# Reshaping a nanobody against a four helix bundle protein

Our target was a four helix bundle protein, or possibly one domain of it. The site comprised two helical stretches and the loop between them.

Target sequence: MIRHSRAYAIAKAEVTYLTEFRKSKKAILFASAIGNTVADKENYAYGHPEYVKLLKDLEKAVVEAERLKWMLTAAQARIDIYRTQEASNRALDRNTQ

Starting nanobody, numbered sequentially along its chain: QVQLVESGGGLVQAGDSLRLSCAASGRTSGLLSMGWFRQAPGKERERVASILVIDDGTDYADSVKGRFTISRDNAKRTLYLQMNTLKPEDTAVYYCAAADPNGNDYWGQGTQVTVSS

Every structure and binding verdict here came from computed predictions of the interface, with no experiment behind it.

At the start, binder F37, A97, D105 and W107 surrounded I34 in the target's loop. Binder S33 hydrogen-bonded to the backbone of target S32, and binder S50 to target Y44. Each candidate carried substitutions in the template, the best nanobody so far.

## M to V at position 34, S to I at 50, A to M at 98

This candidate was a far poorer predicted binder and could not be placed reliably. Isoleucine in CDR2 removed the hydroxyl that had bonded to target Y44, a plausible cost, though the other substitutions near target I34 may have contributed.

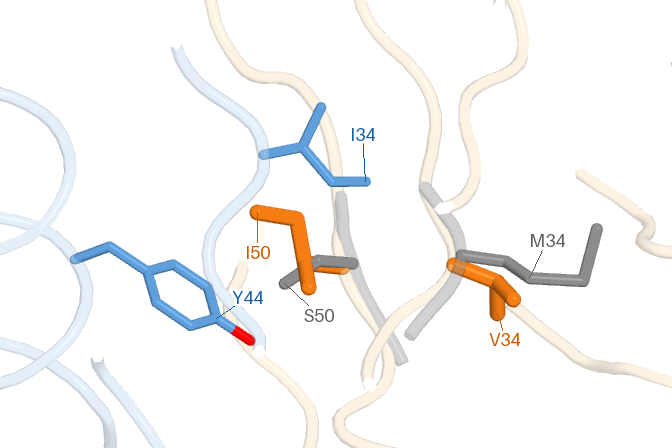
S to I at 50 and M to V at 34, overlaid on the template's pose near target I34 and Y44, with old side chains gray, new orange and target residues blue. Only one of the repeated predictions is pictured each time, with dashes for its possible hydrogen bonds; some don't hold up in repeat predictions, and the text doesn't count them.

## G to H at position 57, T to I at 58

The pair was predicted to destabilize the complex. Both CDR2 positions had only grazed the target around H48. Larger side chains may have fitted badly, but the pose was too uncertain to tell.

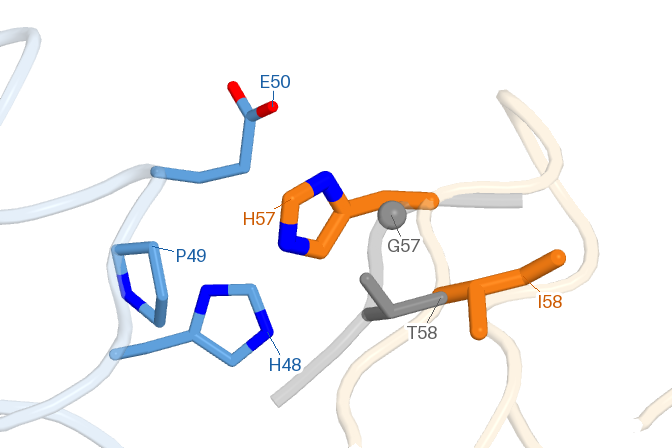
G to H at 57 and T to I at 58, beside target H48, P49 and E50.

## D to M at position 59, A to L at 97, D to H at 105

Much weaker binding was expected, and no clear pose emerged. Binder D59 in CDR2 had rested on target H48 and P49, and A97 and D105 in CDR3 on target I34. Crowding around I34 was one possible cause.

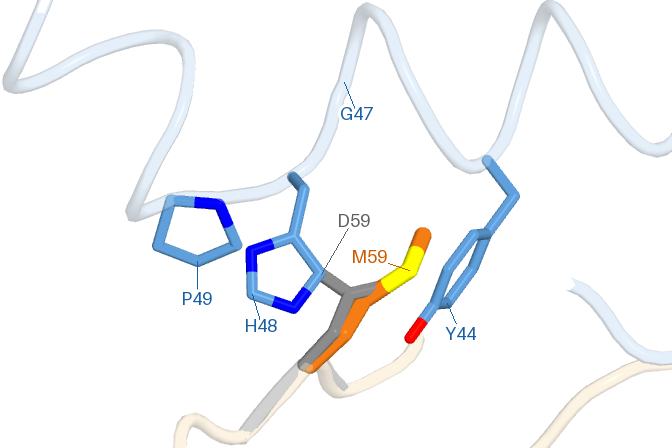
D to M at 59, overlaid on the template's pose near target Y44, H48 and P49.

## T to N at position 58, D to Y at 59, D to N at 105

This candidate was a better predicted binder and became the template. Binder Y59 lay against target Y44 and H48, a natural setting for an aromatic ring. N58 stayed peripheral, while N105 kept touching target I34 but lost the bond to the G35 backbone. Binder R47 also gained a salt bridge with target D40. No single substitution could take the credit.

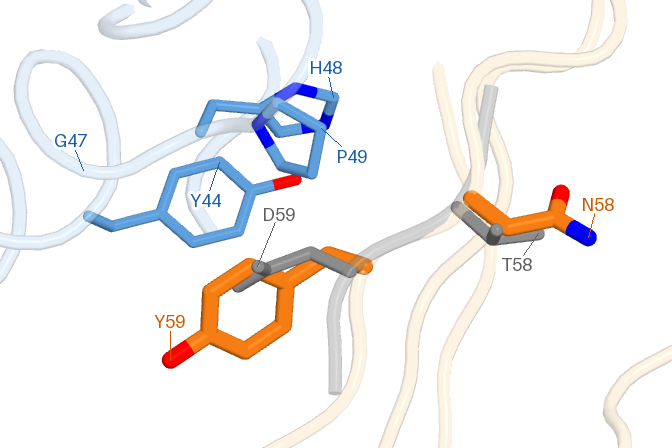
D to Y at 59 and T to N at 58, beside target Y44, H48 and P49.

## L to Q at position 32

Glutamine made a poorer predicted binder, with an uncertain pose. This CDR1 leucine had covered target A31 and S32, a small patch that probably suited a polar amide less well.

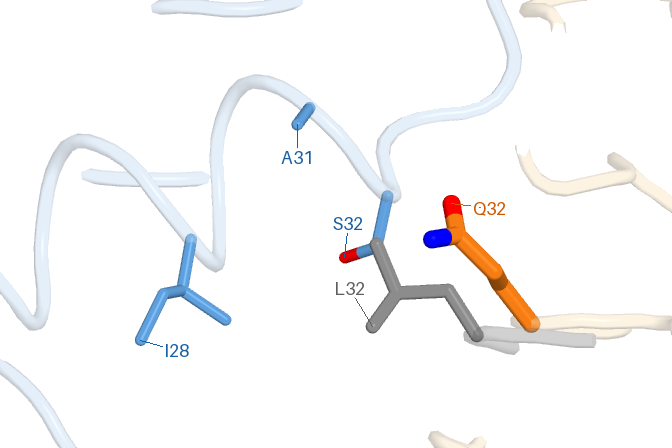
L to Q at 32, beside target I28, A31 and S32.

## Y to D at position 59, A to S at 99, N to E at 105

Together these were predicted to destabilize the complex greatly, leaving no dependable pose. The ring against target Y44 and H48 was gone, and a negative charge arrived beside hydrophobic target I34. Either could have hurt, as could the serine in CDR3.

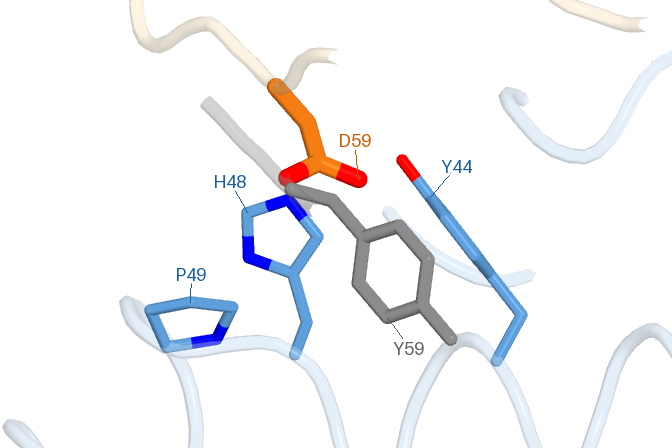
Y to D at 59, beside target Y44, H48 and P49.

## Y to L at position 59, A to E at 98, N to R at 105

The result was a far poorer predicted binder whose placement was unresolved. Besides losing the ring at 59, it put long, charged CDR3 side chains near target I34, where burying them may have been costly.

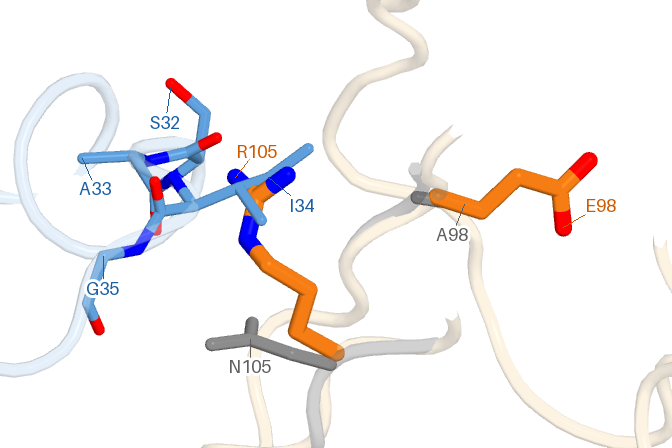
N to R at 105 and A to E at 98, overlaid on the template's pose near target I34 and G35.

## S to Q at position 33

This substitution alone was expected to give a much weaker binder. The CDR1 serine had reached the backbone of target S32 with a short hydroxyl side chain. Glutamine was probably too long for that spacing, though no reliable model showed it.

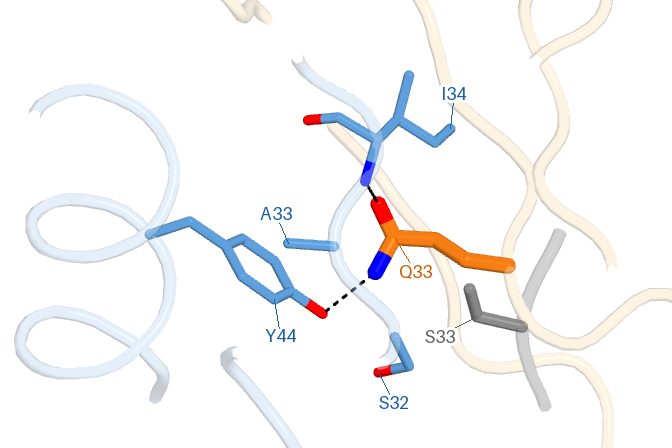
S to Q at 33, beside target S32, I34 and Y44.

## S to M at position 33, S to T at 50, N to D at 105

Predicted binding was far weaker, with no settled pose. Methionine could not replace the serine's bond to target S32, and threonine's extra methyl may have disturbed the bond to target Y44. The aspartate's part could not be separated.

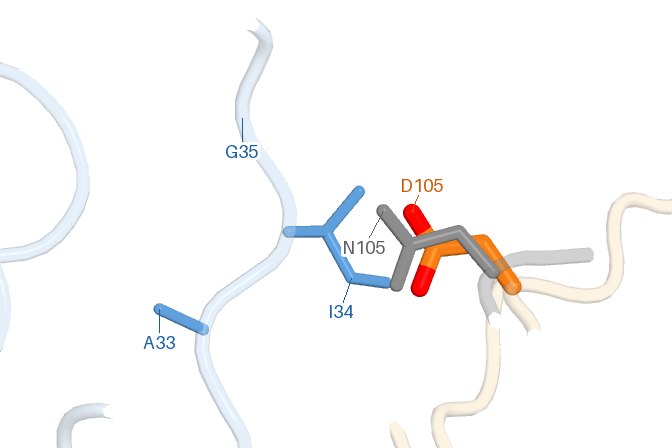
N to D at 105, beside target A33, I34 and G35.

## S to N at position 33, G to H at 57, A to Y at 98

These were predicted to destabilize the complex severely. All added bulk, near target S32, H48 and I34 respectively. Crowding was a reasonable guess, but the new contacts could not be established.

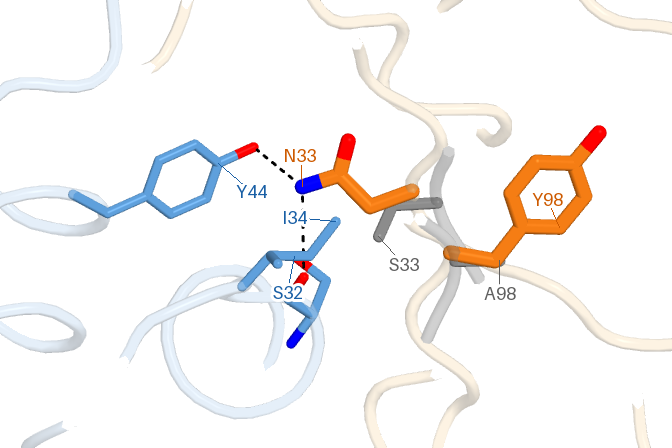
S to N at 33 and A to Y at 98, beside target S32, I34 and Y44.

## L to W at position 32

Tryptophan was expected to make a weaker binder, and its placement was unclear. Since glutamine had also lost, the patch at target A31 and S32 seemed to prefer a nonpolar side chain of moderate size.

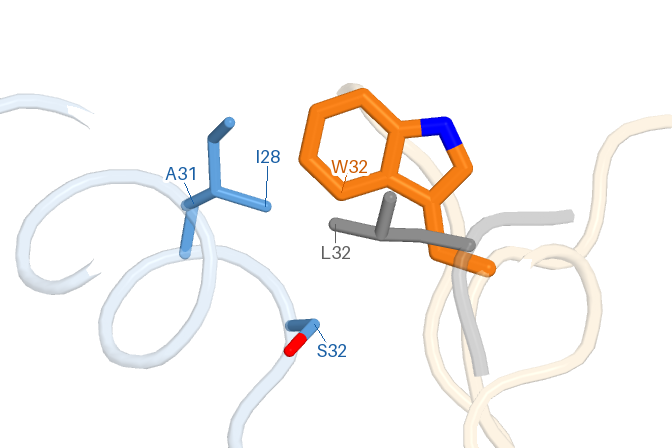
L to W at 32, beside target I28, A31 and S32.

## A to H at position 99

Histidine gave a far poorer predicted binder, without a trustworthy pose. The CDR3 alanine had just brushed target A31, S32 and I34, and a rigid ring may not have fitted that gap.

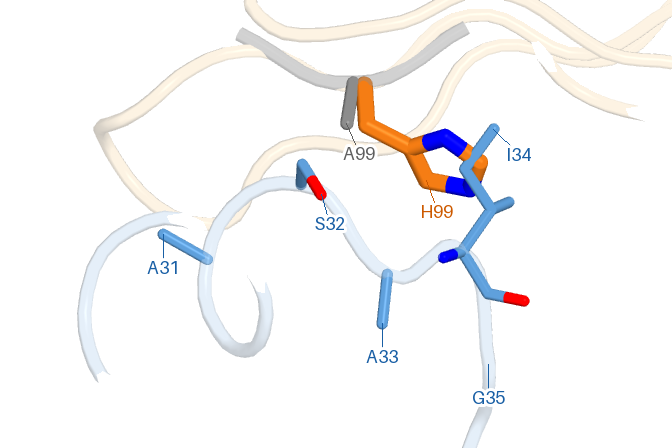
A to H at 99, overlaid on the template's pose near target A31 through G35.

## Y to I at position 59

This substitution was predicted to destabilize the complex and left its geometry in doubt. Branched isoleucine presumably could not reproduce tyrosine's flat contact with target Y44 and H48, so hydrophobicity alone seemed insufficient.

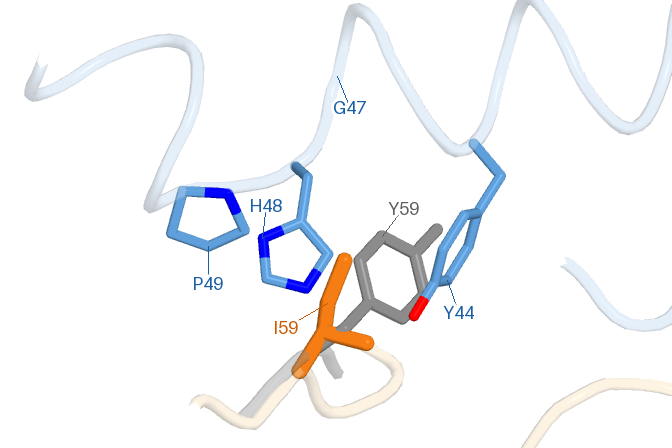
Y to I at 59, beside target Y44, H48 and P49.

## A to K at position 99

Lysine was predicted to stabilize the complex and was carried forward. It lay along target S32, A33 and I34 and hydrogen-bonded to the backbone of A33 and G35. A flexible chain tipped with an amine could apparently reach where histidine could not. Binder N105 shifted from target I34 to G35 and bonded to N36.

These gains seemed to outweigh the like charge of nearby target K41, the loss of binder R47's salt bridge, and the loss of binder L32's contact with target A31.

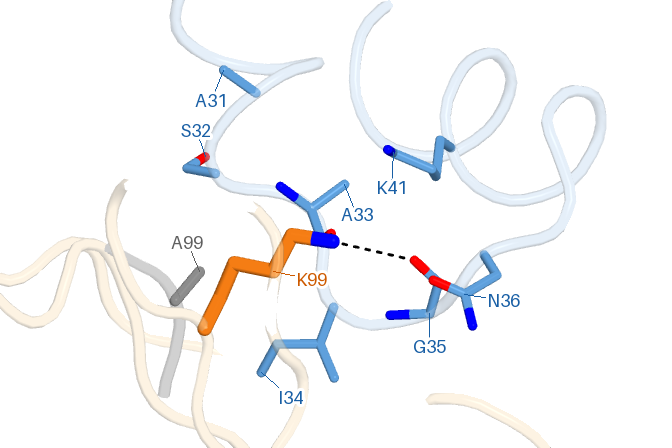
A to K at 99, beside target A31 through N36 and K41.

## I to Q at position 54, N to T at 58

This candidate was expected to be a stronger binder and became the template. In CDR2, neither residue at 54 engaged the target steadily, and the restored T58 only skimmed target H48 and P49, as asparagine had. The contacts did not explain the gain.

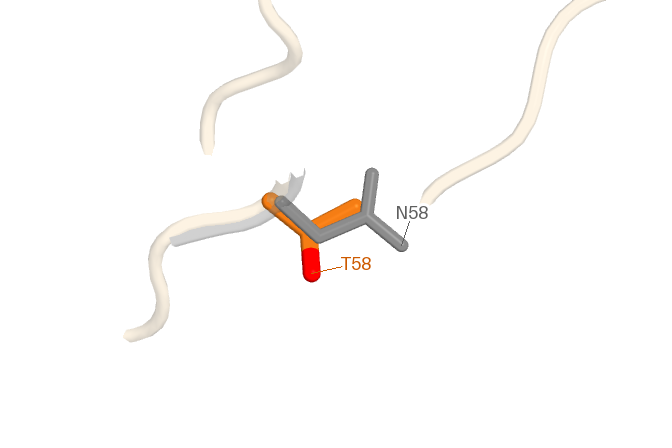
N to T at 58, with no target residue close enough to draw.

## L to T at position 52, Y to F at 59, K to M at 99

A much poorer predicted binder resulted, with no credible pose. Methionine lacked the amine that had bonded to the target loop, threonine offered less surface to target L29, and phenylalanine dropped tyrosine's hydroxyl. Any of these could have mattered.

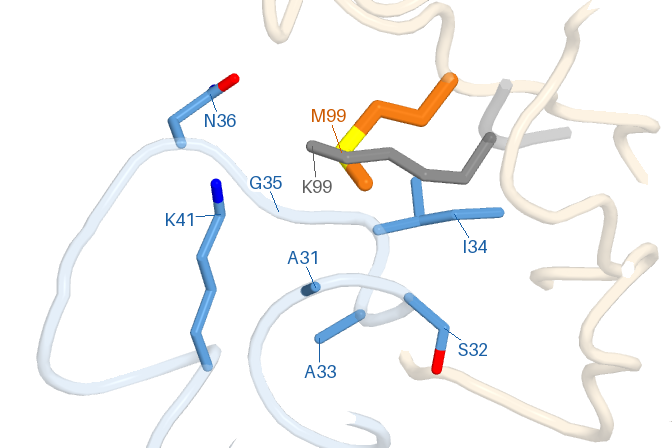
K to M at 99, beside target A31 through N36 and K41.

## G to V at position 57

Valine was predicted to destabilize the complex. It pressed against target E50, which glycine had hardly reached, but binder L52 lost contact with target L29. The added bulk may have displaced CDR2.

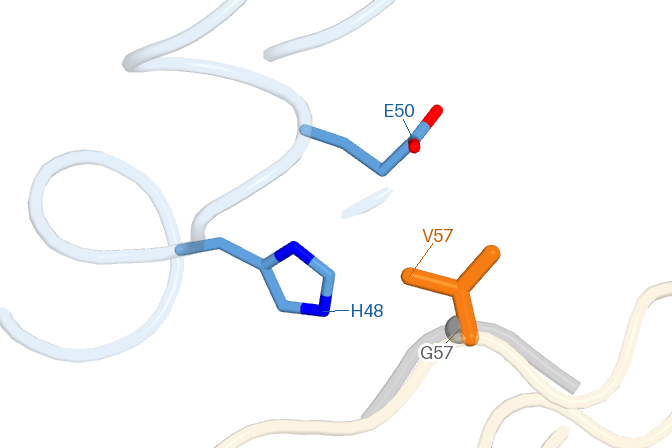
G to V at 57, beside target H48 and E50.

## D to N at position 55

Predicted binding was essentially unchanged, so the template stayed. In CDR2, asparagine replaced a like-charge pairing with target E50 by a hydrogen bond. That attractive chemistry brought no clear benefit, and the contacts did not reveal why.

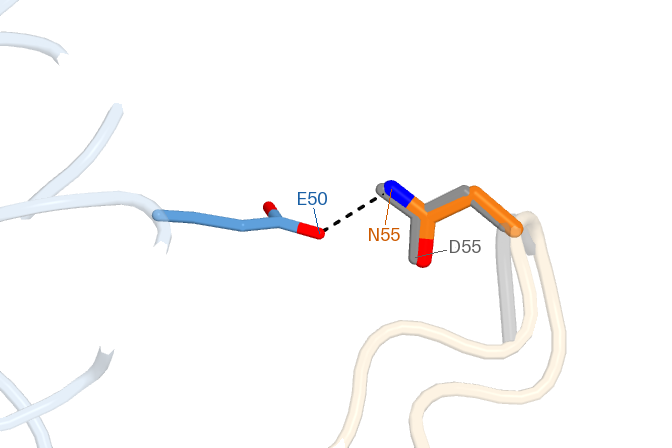
D to N at 55, beside target E50.

## D to N at position 55, Y to D at 59, N to D at 105

This combination was a poorer predicted binder. N55 again bonded to target E50, but D59 traded target Y44 for P49, and D105 returned to target I34, giving up N36. Binder K99 lost its bond to target G35 and its packing against A33, although binder L32 and S50 regained some packing. Since N55 alone was neutral, the aspartates were the likelier cause.

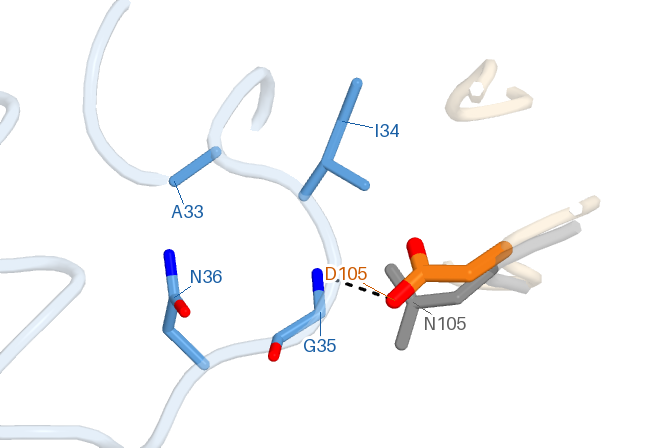
N to D at 105, beside target A33 through N36.

## The resulting nanobody and what the target wanted

The best design overall was: QVQLVESGGGLVQAGDSLRLSCAASGRTSGLLSMGWFRQAPGKERERVASILVQDDGTYYADSVKGRFTISRDNAKRTLYLQMNTLKPEDTAVYYCAAKDPNGNNYWGQGTQVTVSS

It carried I to Q at position 54, D to Y at 59, A to K at 99 and D to N at 105. It was a far better predicted binder than the start, with a moderately confident modelled interface.

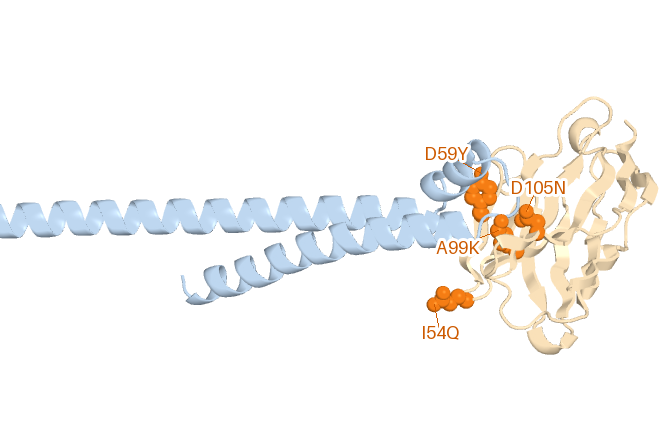
The final complex, with the target pale blue, the binder pale orange and side chains that differ from the start as orange spheres.

The predictions favored a binder that enclosed target I34 with nonpolar F37, A97 and W107, and offered hydrogen bonds to the surrounding loop from R47, N105 and a long, flexible K99. They favored tyrosine at 59 against target Y44 and H48, small serines at 33 and 50 bonding to target S32 and Y44, and leucines at 32 and 52 against target S32 and L29. Single substitutions supported the choices at 32, 33, 59 and 99; the others rested on contacts or combined changes.

They argued against added bulk at binder positions 33 and 57, a polar or oversized residue at 32, histidine at 99, and giving up the ring at 59.